Designing a minibinder against ribosomal protein bL21

The site on Similichlamydia large ribosomal subunit protein bL21 poses a mixed chemical problem. Its strands and loops present greasy side chains, positive charges and backbone groups that need hydrogen-bond partners. A binder that displaces water here has to bury the nonpolar surface without stranding the polar groups.

Target sequence: MDLAYAVARTGGKQYKFEPGHYVDVELLGAESGQTLELCDVLAIRENGGKLVLGSPFIPGAKVVVRVLGSVAGEKLIFFRYKRRKRCRRRLGHRQKYSRIEVLEIVRG

Starting binder, a helical protein of 68 residues: GEEEEEEFLGAISGMTIDEVIEKAKKYGKKKEKLVKAVFKHLEKEIDIPEFKKEAKEEKKEALEEVRQ

A model of the two together, with the target as the first chain:
């Protein structure tokens, strides 16, 4: 809890990353077990409440994560009109996310 | 003016808030305005609700410290 966290952007969205926790983020296109570095770090909270500021990004900072897998989101609404045409290929879309484990935060 | 704020914002990237406060104190009468500009920038760029709540507390403390 009093350990560092980082606010970083990936997939056009921002997340709070705490070491030892997982986060579900916009799909990263990486495979399970793969380690990635997220470099768009906006802020870091360091030991004892010290805040490290970006303008807007902290140079050299990164969040090291490991991909745990993908998670399916809520399924989108069915297109009932197409059901009458017996369309075998539906435009069903389920929002997918990457579940990533936060390994460490590097300040740069 | 706005040019000073942009220059200050560019100069503080990667600093801790304590370092930002000490740097702002060197700007004399404008020190509070510069600290406010830093937090305005953070509020604009970061959309995490938890962080925004923390930043409001941090801003109050930073302004109090810079005035001394």
């Amino acid at each position: 809890m009093d350990l560092a966290y980082a606010v970083a952007r990936t997939g056009g969205k921002q997340y709070k990353f705490e070491p030892g926790h997982y986060v579900d983020v916009e799909l990263l296109g990486a495979e399970s077990g793969q380690t990635l570095e997220l470099c768009d770090v906006l802020a870091i909270r360091e030991n004892g409440g010290k805040l490290v500021l970006g303008s807007p990004f902290i140079p050299g900072a990164k969040v090291v994560v490991r991909v745990l897998g993908s998670v399916a989101g809520e399924k989108l609404i069915f297109f009932r009109y197409k059901r009458r045409k017996r369309c075998r290929r539906r435009l069903g879309h389920r929002q997918k996310y990457s579940r990533i484990e936060v390994l460490e935060i590097v300040r740069g | 003016g706005e040019e000073e704020e942009e220059e200050f914002l560019g100069a503080i990237s990667g600093m801790t808030i304590d370092e930002v406060i000490e740097k702002a104190k060197k700007y004399g009468k404008k020190k509070e305005k510069l600290v406010k500009a830093v937090f305005k920038h953070l509020e604009k760029e970061i959309d995490i609700p938890e962080f925004k709540k923390e930043a409001k507390e941090e801003k109050k403390e930073a302004l109090e410290e810079v005035r001394q």

All structures and binding effects described here are calculated, not measured. Each design is built on the incumbent, the best design so far, and compared with it. Residues belong to the binder unless marked as the target's.

Design 1. With V20A, D47L and E58D, the binder is predicted to bind far worse. In the incumbent, Val20 rests on target Leu53, Asp47 hydrogen-bonds through backbone with target Gln14, and Glu58 pairs with target Arg45. The variant cannot be placed reliably, so its contacts are unknown.

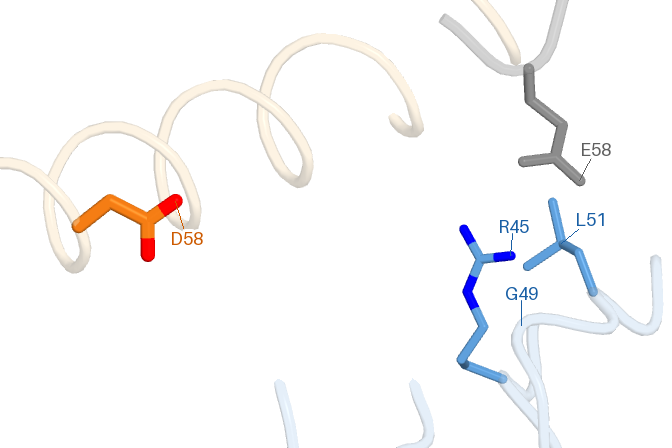
E58D overlaid on the incumbent's pose near target Arg45 and Leu51, with the old side chain gray, the new one orange and target residues blue. The close-ups each come from a single predicted structure, whose polar contacts are dashed; the discussion ignores those that don't recur across predictions.

Design 2. L42M, E50H and E54R are expected to reduce affinity sharply. No dependable pose emerges. Leu42 normally touches target Leu53, while Glu50 and Glu54 form salt bridges with target Lys16 and Arg45. Removing both acids and facing arginine with arginine is a plausible cause.

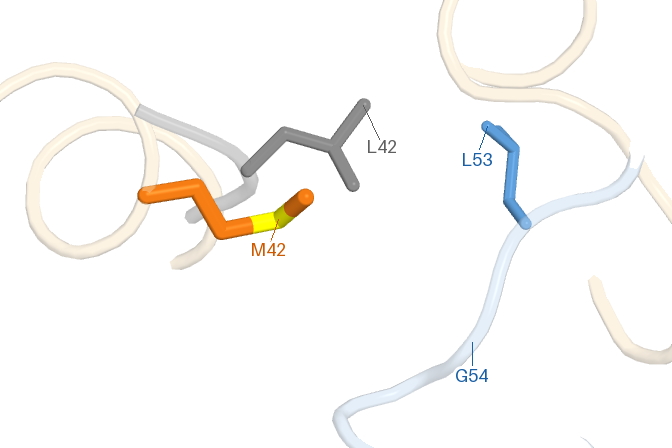
L42M overlaid on the incumbent's pose, beside target Leu53 and Gly54.

Design 3. The combination G14L, L42K and E50R is strongly disfavored by the calculation. Its placement is uncertain, but on the incumbent's geometry it would put a charge against target Leu53 and a like charge near target Lys16. It also adds bulk at Gly14, whose backbone bonds to that leucine's.

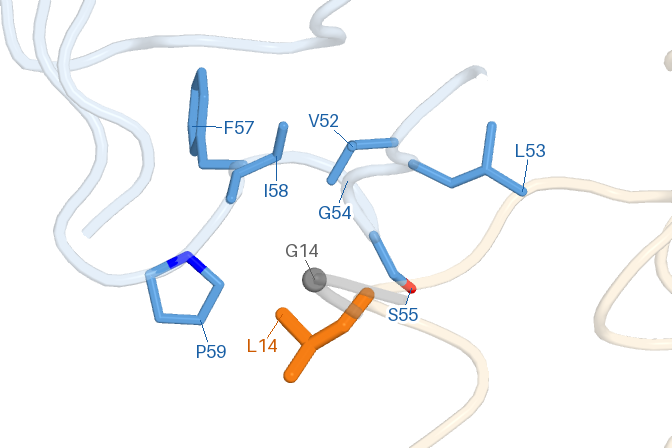
G14L overlaid on the incumbent's pose, along target Val52 to Pro59.

Design 4. T16I, E54G and E58K are predicted to impair binding. Ile16 reaches target Lys50, improving on threonine's glancing contacts. However, Gly54 loses the hydrogen bond to target Tyr5, and neither it nor Lys58 can pair with target Arg45. Those losses probably outweigh the gain.

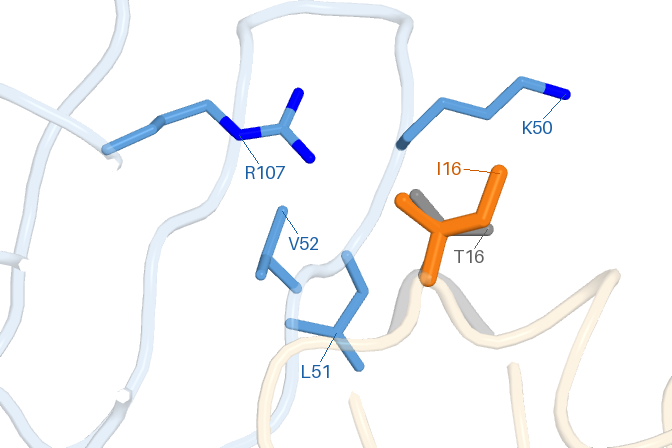
T16I with target Lys50, Leu51, Val52 and Arg107.

Design 5. A binder carrying L42N, I46Y and I48T is predicted to bind much worse. The original side chains cover target Leu53, Leu42 and Val7, respectively. More polar replacements may suit this greasy surface poorly, though no trustworthy model shows how.

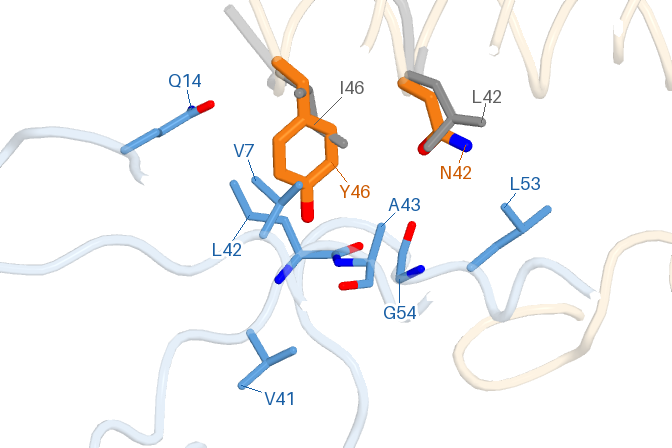
I46Y and L42N overlaid on the incumbent's pose, near target Val7, Leu42 and Leu53.

Design 6. I12D, D47N and F51M are expected to reduce affinity greatly, and the binder's position is unresolved. Ile12 ordinarily lies against target Leu53, where burying an aspartate would be costly. Methionine also removes the ring that covers target Ala43 and Leu51.

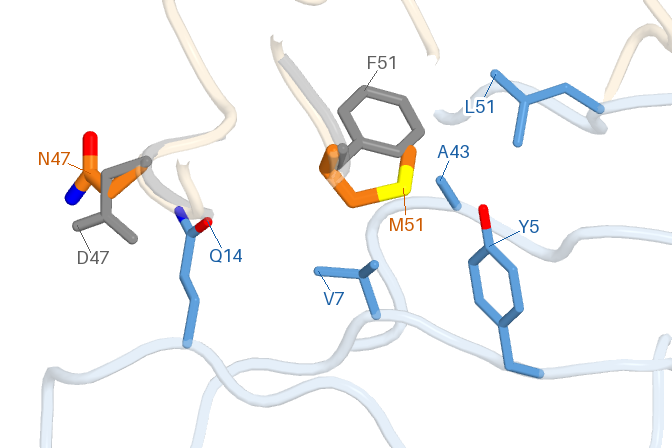
F51M and D47N with target Gln14, Ala43 and Leu51.

Design 7. Together, I48K, E50Y and E58F are predicted to impair binding severely. Lys48 gives up isoleucine's hold on target Val7, Gln14 and Tyr15. Tyr50 touches target Val7 and Lys16, and Phe58 finds target Gly49 and Leu51, but both forfeit salt bridges. Asp18 also parts from target Lys50. Aromatic contact apparently cannot repay these losses.

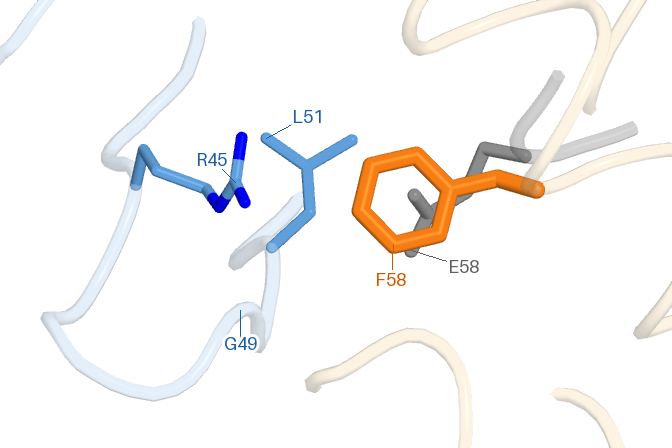
E58F with target Arg45, Gly49 and Leu51.

Design 8. The calculation heavily disfavors I48S, F51W and E58K. Trp51 adds contact with target Leu53 and a backbone hydrogen bond with target Tyr5, but little Ser48 reaches only target Val7. The salt bridges to target Arg45 from position 58 and to target Lys50 from Asp18 disappear, so any benefit from tryptophan may be masked.

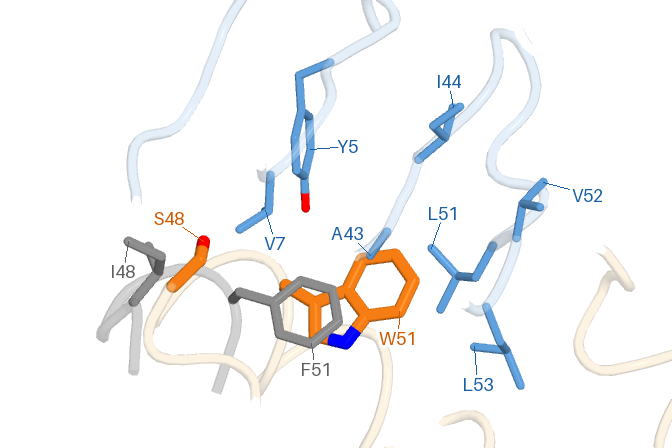
F51W and I48S with target Tyr5, Val7, Ala43, Leu51 and Leu53.

Design 9. L9N, S13Y and I48N give a design predicted to bind far worse, with no credible pose. Leu9 and Ser13 normally meet the target's loop at Ser55. Tyrosine might crowd that loop, while asparagine is a poor chemical match for the surface under Ile48.

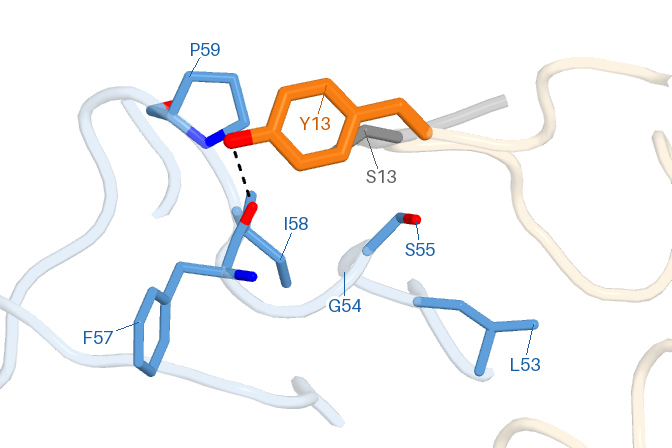
S13Y beside target Ser55, Phe57 and Pro59.

Design 10. H41S, E45D and I46D are expected to cause a large drop in affinity. His41 and Glu45 lie against target Pro56, and Ile46 against target Leu42. Shorter, polar side chains would presumably cover less of this surface, although the modelled complex is too uncertain to tell.

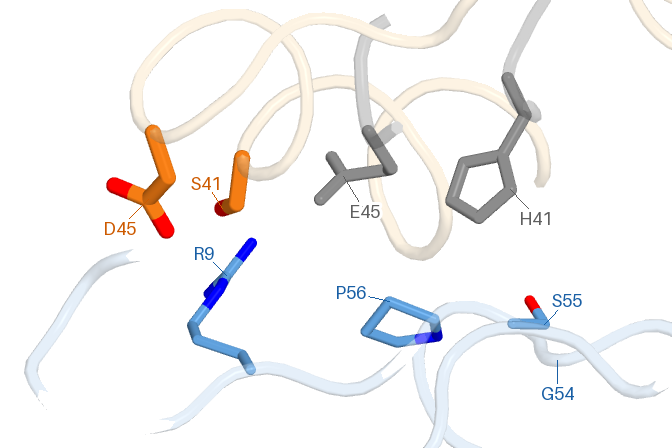
E45D and H41S overlaid on the incumbent's pose, near target Ser55 and Pro56.

Design 11. G14F, L42I and E58I are strongly disfavored by the calculation. They enlarge the backbone-bonding glycine, reshape a contact with target Leu53 and remove an acid facing target Arg45. Without a reliable placement, these effects cannot be separated.

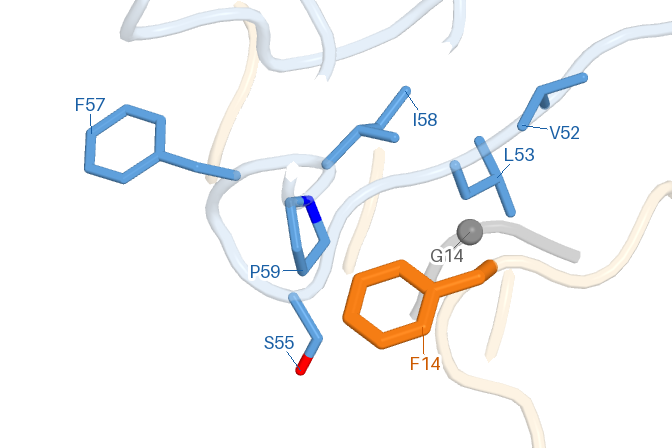
G14F beside target Val52, Leu53 and Pro59.

Design 12. With E45V, I46P and E54I, the binder is predicted to bind much worse and finds no convincing pose. Proline may distort the backbone beside Glu45's hydrogen bond with target Gln14. Isoleucine cannot reproduce Glu54's polar bonds to target Tyr5 and Arg45.

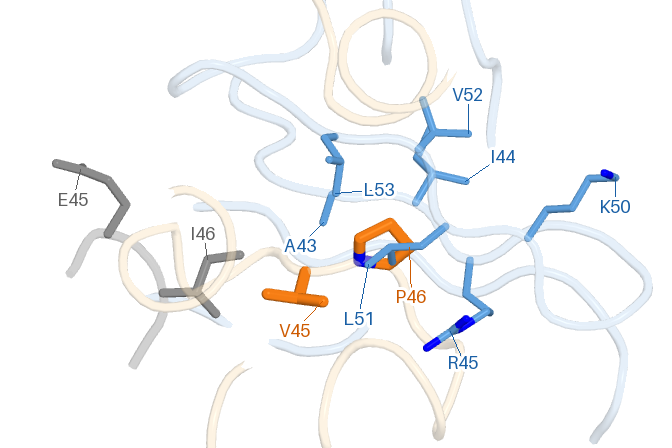
E45V and I46P overlaid on the incumbent's pose, with target Ala43, Arg45 and Leu51 to Leu53.

Design 13. G10L, G14E and E54D are predicted to impair binding greatly. Leu10, like glycine, only grazes target Ser55. Glu14 keeps the backbone bond to target Leu53 and touches target Pro59, while Ser13 loses its hydrogen bonds to that loop. Asp54 retains target Tyr5 but misses target Arg45, suggesting that reach matters as well as charge.

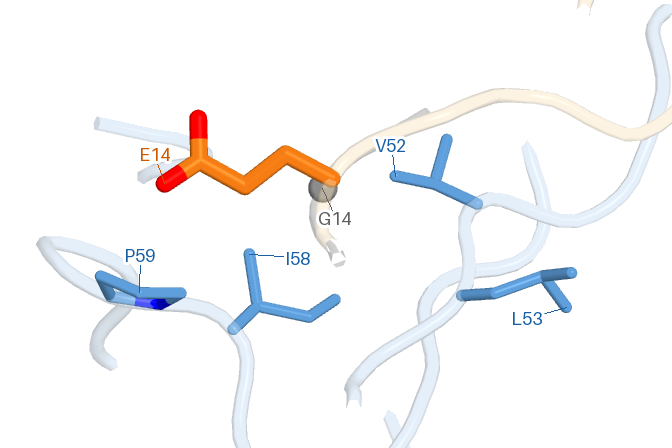
G14E with target Val52, Leu53, Ile58 and Pro59.

Design 14. Although chemically conservative, E50D, F51M and E54D are expected to reduce affinity steeply. The pose is undetermined. Shortened acids may fall short of target Lys16 and Arg45, and methionine may cover target Ala43 and Leu51 less well than phenylalanine.

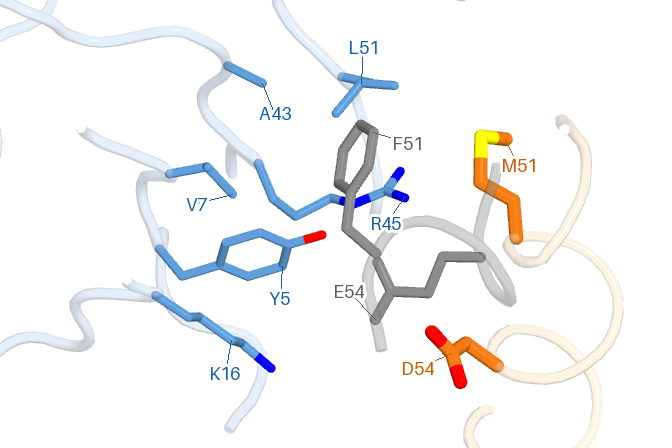
F51M and E54D overlaid on the incumbent's pose, near target Tyr5, Ala43, Arg45 and Leu51.

Design 15. The calculation disfavors G14M, V20F and E54S by a wide margin. New contacts cannot be assigned. Both larger side chains would need room near target Leu53, and serine lacks the charge that pairs Glu54 with target Arg45.

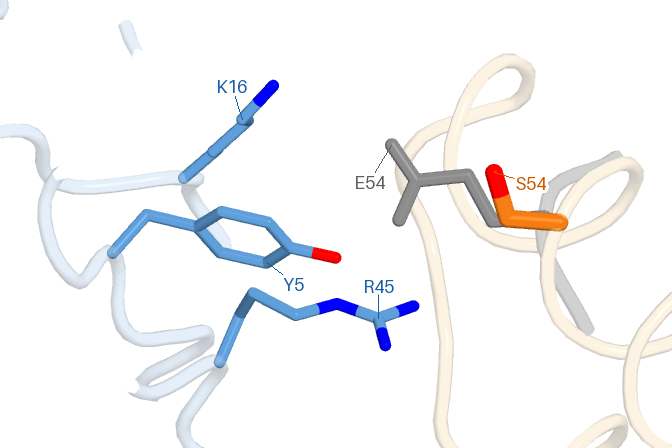
E54S overlaid on the incumbent's pose, with target Tyr5, Lys16 and Arg45.

Design 16. S13M, E45R and E50D are predicted to bind worse as a set. Met13 touches target Ser55 and Pro59 without serine's hydrogen bonds. Arg45 preserves glutamate's contacts with target Gln14 and Pro56, though His41 slips off that proline. Asp50 no longer reaches target Lys16, a likely contributor.

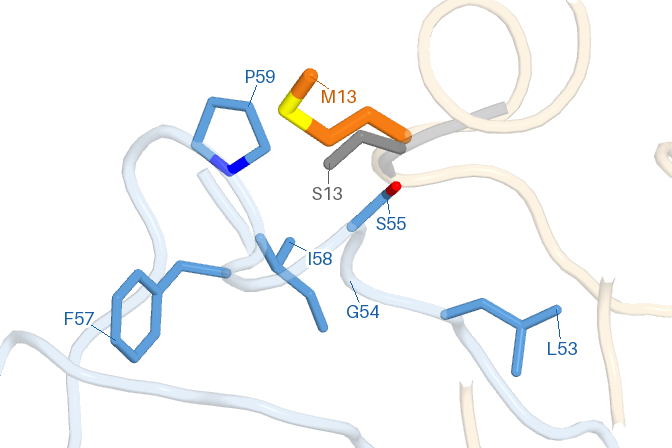
S13M beside target Ser55, Phe57 and Pro59.

Design 17. M15G, T16W and D18Q are expected to reduce affinity substantially. Gly15 keeps the backbone bond to target Leu53, and Trp16 spreads across target Glu46, Val52 and Arg107. Neutral Gln18 loses the salt bridge to target Lys50. That loss, or extra flexibility from glycine, may outweigh the added contact.

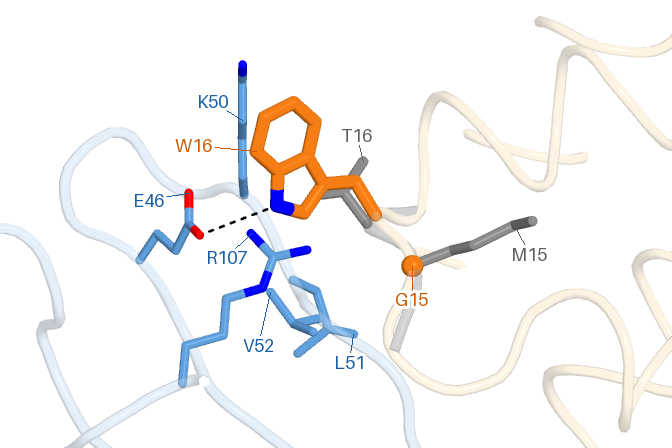
T16W and M15G with target Glu46, Lys50, Val52 and Arg107.

Design 18. S13A, I48M and E58D are predicted to improve binding, and this design becomes the incumbent. Ala13 stays against target Pro59 without serine's hydrogen bonds, which therefore seem dispensable. Met48 keeps isoleucine's partners and adds target Lys16, while Asp58 still pairs with target Arg45. Ile46 gains target Val7 as His41 and Asp47 lose some packing. Broader nonpolar coverage with intact salt bridges may explain the gain, but no substitution is isolated.

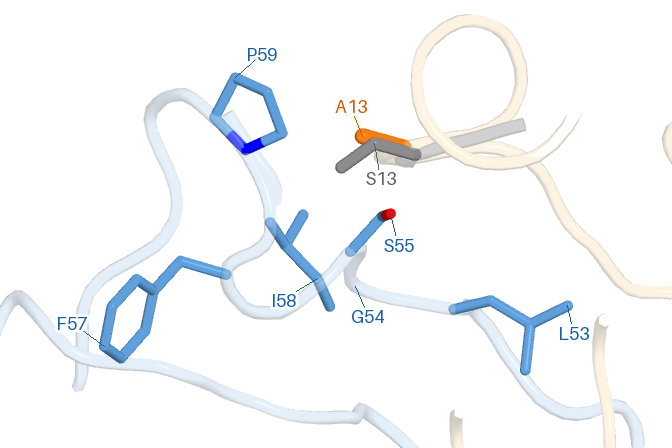
S13A beside target Ser55, Phe57 and Pro59.

Design 19. Added to the new incumbent, I17V, H41M and E45M are expected to enhance affinity, and all are kept. Val17 retains the backbone bond to target Leu51 and now nestles against it and target Leu53, which Val20 releases. Met41 settles on target Ser55, which histidine only brushed. Met45 keeps glutamate's contacts and adds target Leu42 and Gly54, suggesting that a flexible nonpolar chain suits this spot.

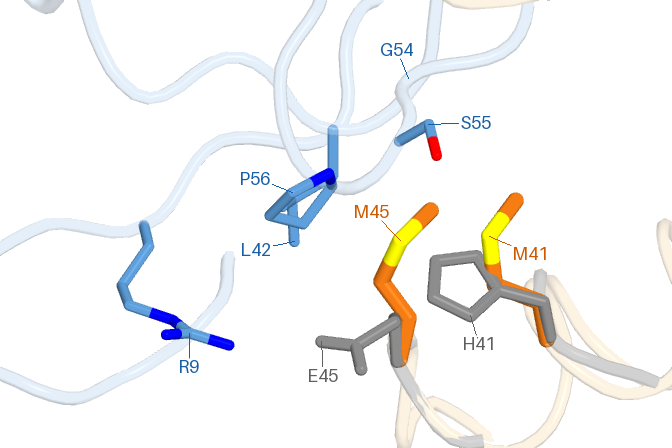
E45M and H41M with target Leu42, Gly54, Ser55 and Pro56.

Design 19 is the best overall. It carries S13A, I17V, H41M, E45M, I48M and E58D, has a confidently modelled interface, and is predicted to bind far better than the starting binder.

Final sequence: GEEEEEEFLGAIAGMTVDEVIEKAKKYGKKKEKLVKAVFKMLEKMIDMPEFKKEAKEDKKEALEEVRQ

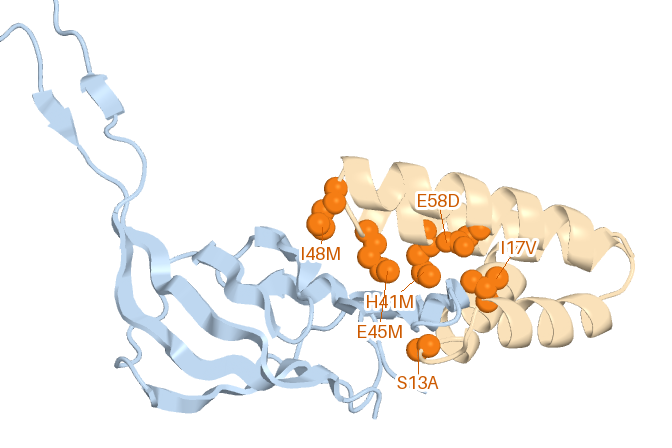
The final complex, with the target pale blue, the binder pale orange and side chains that differ from the start as orange spheres.

What this target wants, by these predictions, is backbone pairing and nonpolar coverage flanked by acids. The backbones of Gly14, Met15 and Val17 bond to target Leu53 and Leu51, with further backbone hydrogen bonds linking Leu9 to target Ser55, and Met45 and Asp47 to target Gln14. The favored nonpolar set is Ile12, Val17 and Leu42 around target Leu53; a small Ala13 by target Pro59; Met41 and Met45 near target Ser55 and Pro56; and Ile46, Met48 and aromatic Phe51 over target Val7 and its neighbors.

The predictions also favor Asp18 facing target Lys50, full-length glutamates at 50 and 54 for target Lys16 and Arg45, and an acid at 58, where aspartate suffices. They argue against neutralizing or reversing these charges, putting polar residues at 12, 42, 46 or 48, and enlarging Gly14. Because every design changes several residues at once, these preferences are inferences from combinations.